Mutating a minibinder against a Triticinae Myb/SANT-like protein

The surface that the binder covers combines helices, short strands and loops, and offers a mixture of aromatic, aliphatic and charged side chains along with exposed backbone. It belongs to the target, a Myb/SANT-like domain-containing protein from Triticinae.

Target sequence: MDKKDKNRVNLTWTPEMDTTLLAVLVEHHNNGDHAQNGWKPHVYNACIKHGKDTCDVDITKENIIGRIKTFDKRYEIITKMLAQSGFGWDWVKNMVSVDSDEVWSRYVEPNKDARAYRNKVVHNWESINTIYSKDHATGASART

Starting minibinder, 70 residues: QDLFRFFESFNAAFQRFMLLLYRQPGGEAAIRRQLRHYLRNQGQNFSPAQFERIFREFLEFLREQARAEQ

Modelled complex:
């Protein structure tokens, strides 16, 4: 049966799949294949191939687009937090670090999306930040 | 410098993230904030004057790292 499980896009992304996807995206970002509003078409084909080759999973372009949107939203939420006084990144635990529970509570009240990240391990944060931080800068170094 | 050995001992992913910030407009302010938080998170308690010296040396460290990536 090809019916979906209870998953949002009928696919559960494992850490290995995320690592594989992000490695491909980082490489192509560094080669200049990340356009303003999307990736060049061959990047999706590379993601599909490497997903099969490395993880033995058959993923579709639609699956990849959906996961990229998740990374994009994650980047947006985390970078907004990191811009605040009293927020940083714990590079040992790969999660947000906050000076106090009071700082956290005051921020989360008007920023509900951040609540999920209090104790969320995001071990691929460096890759996500690489892909999306160049979109805020000139991005010239990403083309080598 | 003695501080460069200290900086070299930092988490490698942290160092790469700081290098990305170094290359961005306005990145120094972000580096200052993240370095201060990183050091506090490691239990390092520097006076404001000590931190400012460390921060200036850290920027020089990042400049050397950015040059070495050529």
């Amino acid at each position: 049966m090809d019916k979906k499980d209870k998953n949002r896009v009928n696919l559960t992304w494992t850490p290995e799949m995320d690592t594989t996807l992000l490695a491909v995206l980082v490489e192509h970002h560094n080669n200049g294949d990340h356009a303003q509003n999307g990736w060049k078409p061959h990047v999706y084909n590379a993601c599909i191939k490497h997903g099969k080759d490395t993880c033995d999973v058959d993923i579709t372009k639609e699956n990849i687009i959906g996961r990229i949107k998740t990374f994009d939203k994650r980047y947006e939420i985390i970078t907004k937090m990191l811009a605040q006084s009293g927020f940083g990144w714990d590079w040992v635990k790969n999660m947000v670090s906050v000076d106090s529970d009071e700082v956290w509570s005051r921020y989360v009240e008007p920023n509900k999306d951040a609540r999920a990240y209090r104790n969320k391990v995001v071990h691929n944060w460096e890759s996500i930040n690489t892909i999306y931080s160049k979109d805020h800068a000139t991005g010239a170094s990403a083309r080598t | 410098q003695d501080l460069f050995r200290f900086f070299e001992s930092f988490n490698a992913a942290f160092q790469r993230f700081m290098l990305l910030l170094y290359r961005q407009p306005g990145g120094e302010a972000a580096i200052r904030r993240q370095l201060r938080h990183y050091l506090r998170n490691q239990g390092q308690n520097f006076s404001p004057a000590q931190f400012e010296r460390i921060f200036r040396e850290f920027l020089e460290f990042l400049r050397e790292q950015a040059r070495a990536e050529q």

All outcomes here are computational predictions from computed structures, and none has been measured by experiment. Each candidate is made from, and compared with, the template, meaning the best design so far. Mutations are always in the binder.

Candidate 1. F17->Y adds a hydroxyl to a ring in helix 2. The starting design has no reliable placement on the target, so the partners of F17 are unknown. The candidate is more likely to bind, by the model, and becomes the template. Y17 rests against target L82, W91 and N129, a partly greasy, partly polar site that plausibly suits a ring with a polar tip.

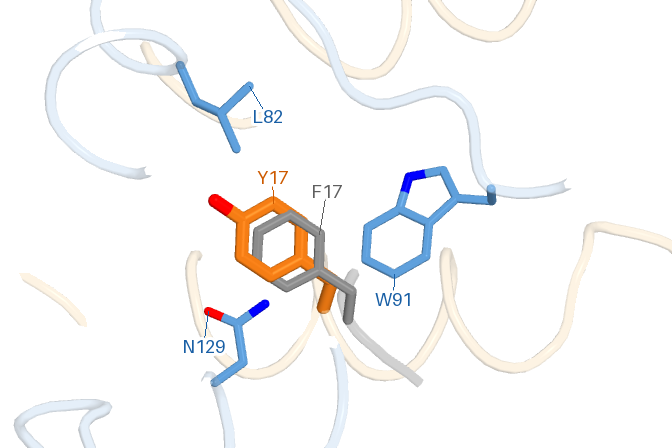
F17->Y beside target L82, W91 and N129, with the old side chain gray, the new one orange and target residues blue. Each close-up shows one of several predicted models, with close polar atoms joined by dashes; only those that persist from model to model count as bonds in the text.

Candidate 2. N41->K replaces a helix 3 asparagine that hydrogen bonds to target S97. The mutation is expected to enhance affinity and is kept. K41 bonds to the backbone of target V98, while binder Y38 loses contact with target W91. The longer reach of lysine may account for the gain.

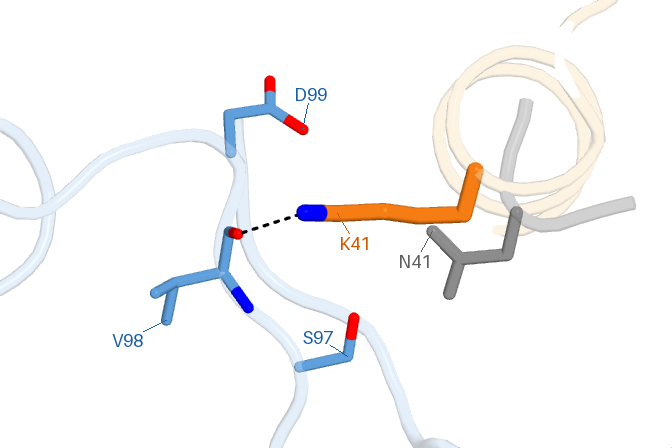
N41->K with target S97, V98 and D99.

Candidate 3. H37->F changes a helix 3 histidine that lies against target F87, G88, S97 and V98 and hydrogen bonds to S97 and D99. It scores level with the template, which stays. F37 covers target G86, F87, G88 and S97; binder Y38 regains target W91, and binder P25 leaves target H136. The new packing may offset the lost hydrogen bonds.

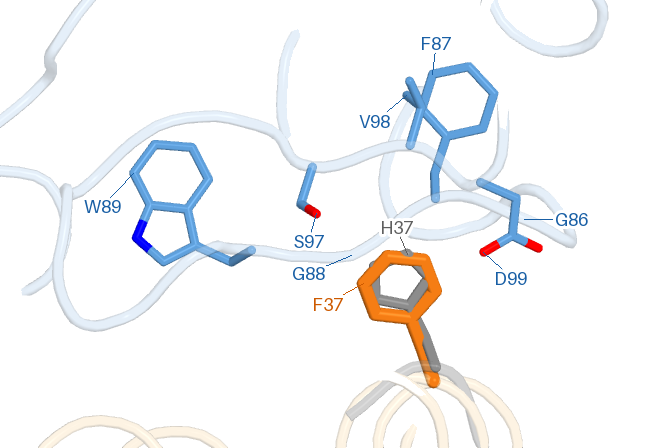
H37->F with target G86 through W89 and S97 through D99.

Candidate 4. R16->Y exchanges a helix 2 arginine, salt bridged to target E126, for an aromatic residue. The candidate scores far below the template and is dropped. It has no dependable position on the target, which suggests that the charge pair helps to locate the binder.

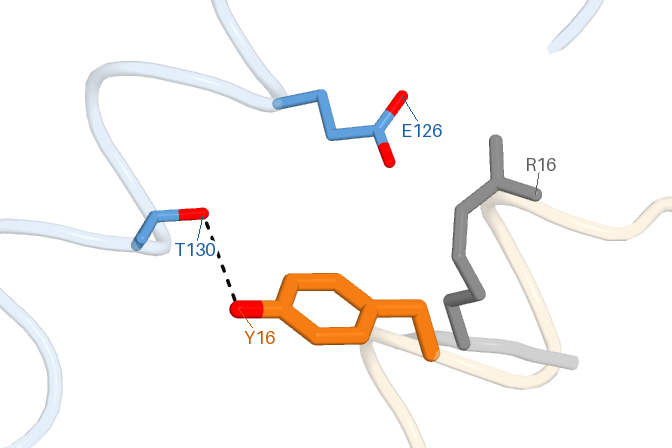
R16->Y near target E126 and T130.

Candidate 5. R53->E reverses a charge in helix 4, at a position without lasting target contact. Predicted affinity is essentially unchanged, and R53 stays. The glutamate finds no partner either, probably explaining the indifference.

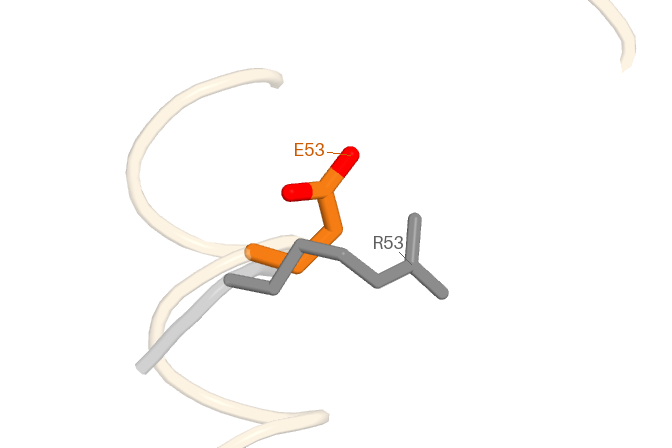
R53->E, with no target residue near enough to draw.

Candidate 6. H37->S puts a small polar residue in place of the ring that lies on the target strands and bonds to target S97 and D99. By the model, this candidate is far less likely to bind, and it is discarded. No convincing complex forms. Since phenylalanine is tolerated here, ring bulk appears to matter more than polarity.

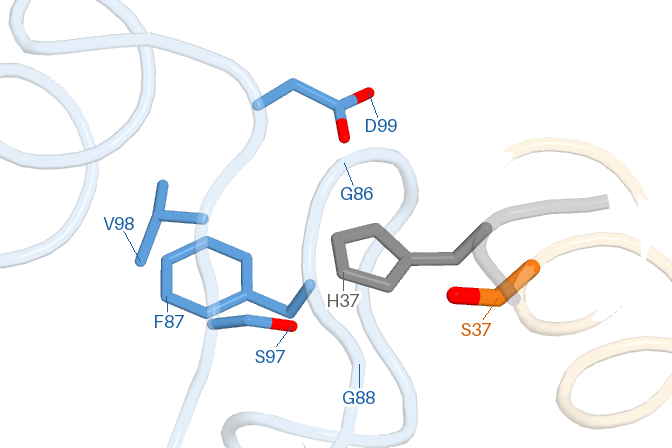
H37->S with target G86 through G88 and S97 through D99.

Candidate 7. A13->M enlarges a helix 2 alanine that sits against target W91. The mutation is expected to reduce affinity and is not kept. M13 touches target W91 and E126, while binder P25 loses target H136. The added bulk may crowd a close fit next to the salt bridge.

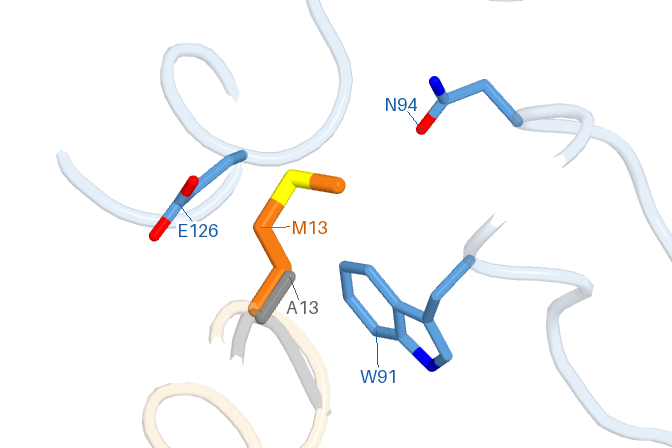
A13->M with target W91, N94 and E126.

Candidate 8. N11->Y, H37->T and K41->N come together. Loop residue N11 touches target W91, H37 covers the target strands, and K41 bonds to the backbone of target V98. The result scores far below the template and is set aside. The binder cannot be placed with confidence. Losing the ring at 37 is a reasonable suspect, given candidate 6, but the effects are not separated.

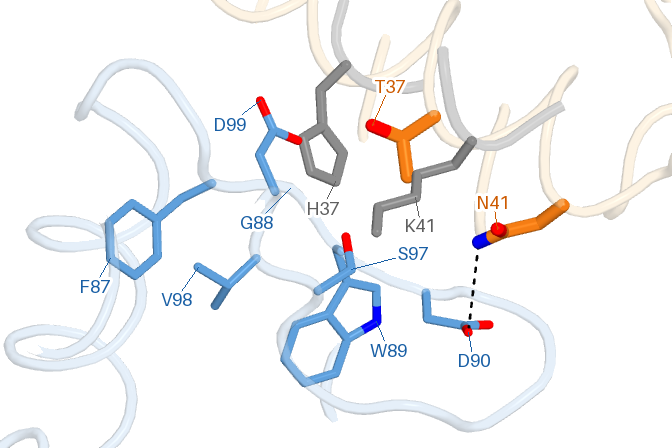
H37->T and K41->N with target F87 through D90 and S97 through D99.

Candidate 9. F14->Y, Y17->R and R23->K all fall in helix 2. F14 contacts target W91, Y17 contacts target L82, W91 and N129, and the R23 backbone bonds to target H136. Together they are expected to reduce affinity sharply, and none is retained. The model settles on no trustworthy arrangement. Disturbed aromatic packing around target W91 could be responsible, though no single mutation can be blamed.

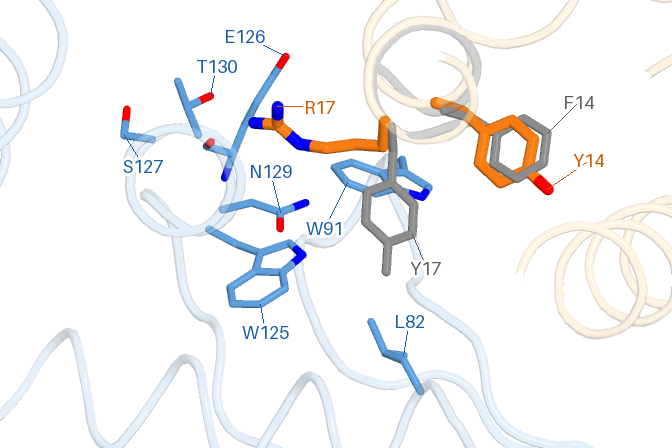
Y17->R and F14->Y, laid onto the earlier design's pose, with target residues including L82, W91 and N129.

Candidate 10. R33->T shortens a helix 3 arginine that leans on target A83 and bonds to its backbone. The candidate is about as likely to bind, by the model, and the template stands. T33 only grazes target L82, A83, Q84 and F87, so the arginine's contacts seem dispensable.

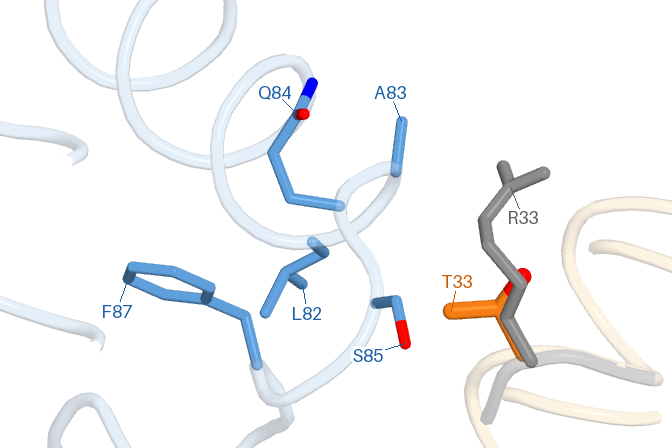
R33->T with target L82 through S85 and F87.

Candidate 11. A30->M and H37->F in helix 3 accompany Q65->L in helix 4. Neither A30 nor Q65 has a stable target partner, whereas H37 packs and hydrogen bonds along the target strands. This combination scores above the template and replaces it. M30 reaches target L82 and A83, F37 covers target G86, F87, G88 and S97, and L65 remains unengaged. Binder R33 also gains target Q84, and binder Y38 regains target W91. Because H37->F alone is neutral, the hydrophobic contact of M30 is an attractive explanation, but no candidate isolates it.

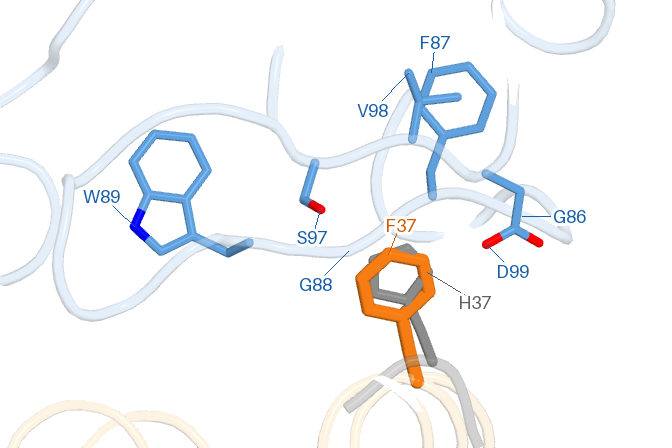
H37->F alongside target G86 through W89 and S97 through D99.

Candidate 12. P25->W, M30->V and Y38->F alter a loop proline that brushes target K134, the methionine on target L82 and A83, and a helix 3 tyrosine on target W91. The model finds the candidate less likely to bind, so it is dropped. W25 skims target H136, F38 keeps target W91, and V30 reaches only target A83. Binder R33 loses its packing against target A83 and Q84. A looser fit on that target helix may contribute, although any of the mutations could be involved.

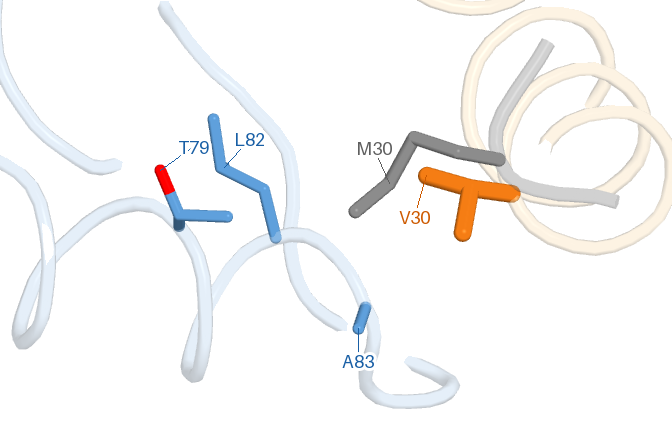
M30->V with target T79, L82 and A83.

Candidate 13. Q15->L makes a helix 2 position hydrophobic where glutamine has no persistent target contact. It scores about even with the template and is not adopted. Leucine also stays clear of the target, presumably leaving it nothing there to bury against.

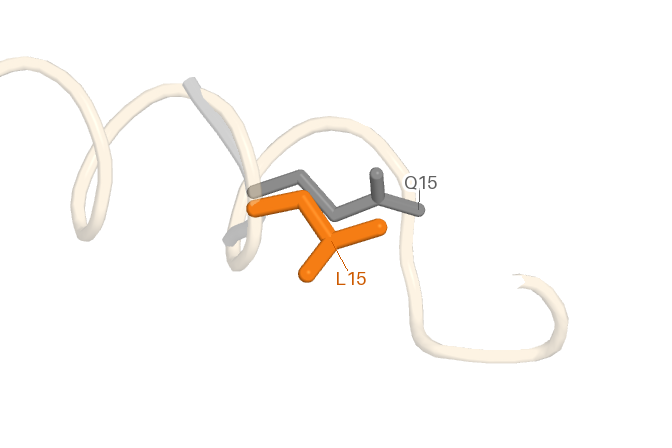
Q15->L, with no target residue within drawing distance.

Candidate 14. N11->H introduces a ring at a loop position resting on target W91. No appreciable change in affinity is expected, and N11 remains. H11 meets the same tryptophan, so either polar side chain seems adequate.

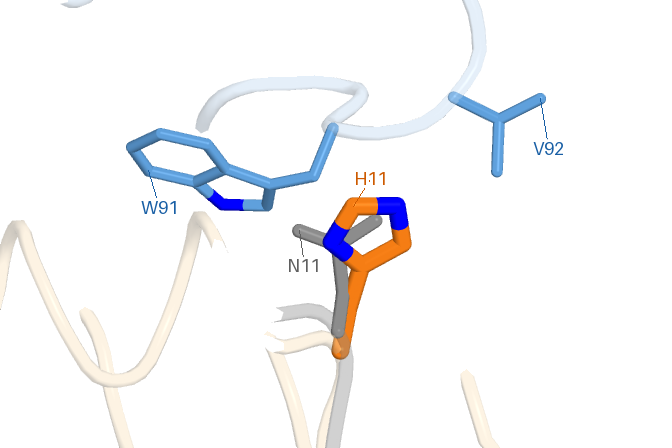
N11->H with target W91 and V92.

Candidate 15. R33->V removes an arginine that now contacts target A83 and Q84 and bonds to the A83 backbone. The candidate roughly ties with the template, which is retained. V33 lightly touches target L82 through S85 and F87, while binder M30 gains target T79 and binder Q34 gains target L82. These neighbors may compensate, and the threonine result also points to a tolerant position.

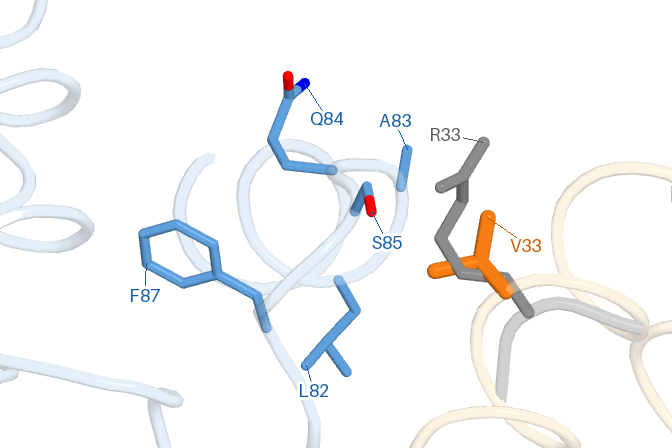
R33->V with target L82 through S85 and F87.

Candidate 16. Y38->I trades the helix 3 ring lying on target W91 for a branched aliphatic group. The change is expected to reduce affinity, so Y38 stays. I38 makes only glancing contact with target W89, and binder R33 loses target Q84. Isoleucine probably lacks the reach and flat face needed to meet the target's W91.

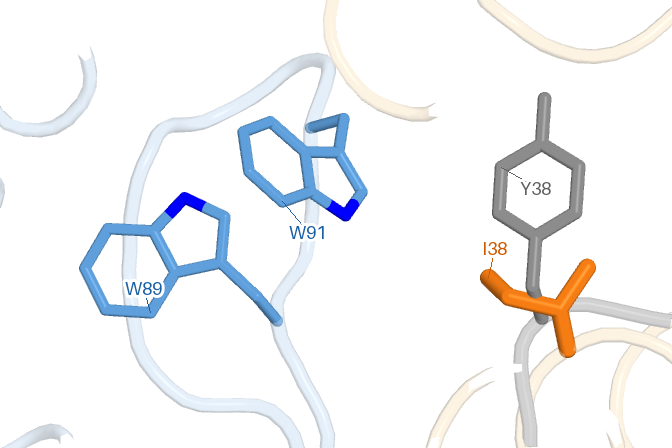
Y38->I with target W89 and W91.

Candidate 17. M30->I, F37->Y and R40->V all lie in helix 3. M30 contacts target L82 and A83, F37 covers target G86 through G88 and S97, and R40 forms a salt bridge with target D99. The candidate is much less likely to bind, by the model, and is rejected. The binder shifts: I30 keeps only target A83, Y37 touches target G88 and S97 and bonds to the latter, and V40 has no steady partner. Binder R33 also loses its packing. The missing salt bridge and reduced hydrophobic coverage may both contribute.

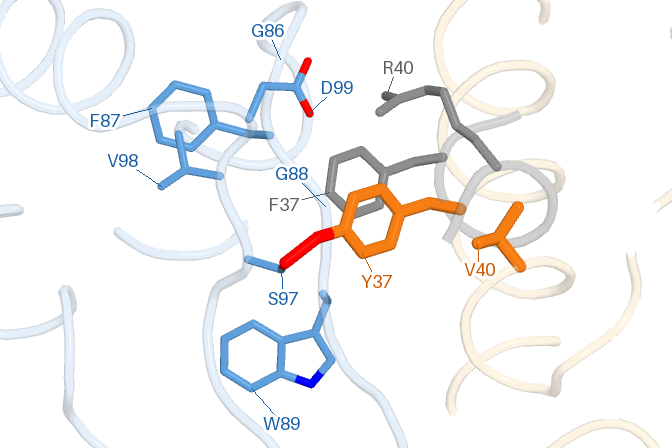
F37->Y and R40->V with target G86 through W89 and S97 through D99.

Candidate 18. R23->K conserves the charge of a helix 2 residue that now just brushes target D135 and H136. It scores on a par with the template, and R23 is kept. K23 grazes target D135, consistent with a peripheral role. This hints that the other mutations drive the loss in candidate 9, although the template differs.

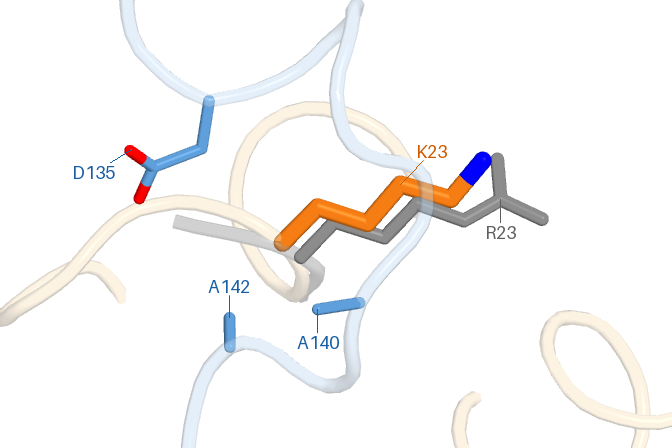
R23->K with target D135, A140 and A142.

Candidate 19. N11->H joins A49->E and E52->R. N11 rests on target W91, while the two helix 4 residues have no sustained target contact. Expected affinity stays about the same, and so the template is unchanged. H11 packs against target W91 and bonds to its backbone; E49 and R52 remain unengaged. The contacts do not explain why the added hydrogen bond brings no gain.

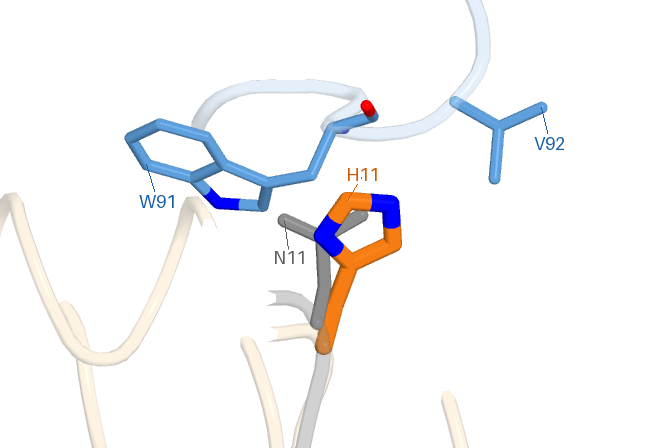
N11->H beside target W91 and V92.

The best design is candidate 11, which carries F17->Y, A30->M, H37->F, N41->K and Q65->L. It scores far above the start and has a confidently predicted interface.

Final sequence: QDLFRFFESFNAAFQRYMLLLYRQPGGEAMIRRQLRFYLRKQGQNFSPAQFERIFREFLEFLRELARAEQ

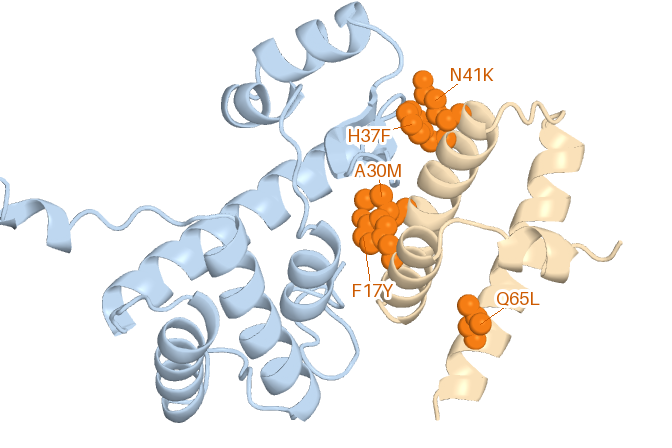
The whole final complex, with the target pale blue, the binder pale orange and side chains that differ from the start as orange spheres.

The predictions favor a binder that surrounds target W91, using aromatic residues at 14, 17 and 38, a small alanine at 13, and asparagine or histidine at 11. Tyrosine is preferred to phenylalanine at 17, where it also meets target L82 and N129. Along the target strands, the model favors a ring at binder position 37, either histidine or phenylalanine, and lysine over asparagine at 41, although K41 is not among the final design's steady contacts. A long hydrophobic side chain at 30 appears to suit target L82 and A83, on evidence from combined mutations only.

Binder R16 and R40 supply positive partners for target E126 and D99, with more direct support for R16. Binder L20 on target N129, Q24 on target K134, and Q34 bonding to the backbone of target L82 and F87 complete the modeled interface but are never varied. Binder positions 15, 23, 33, 49, 52 and 53 tolerate the substitutions tried without benefiting from them. The predictions argue against a small residue at 37, extra bulk at 13, an aliphatic replacement for the ring at 38, and giving up the salt bridges.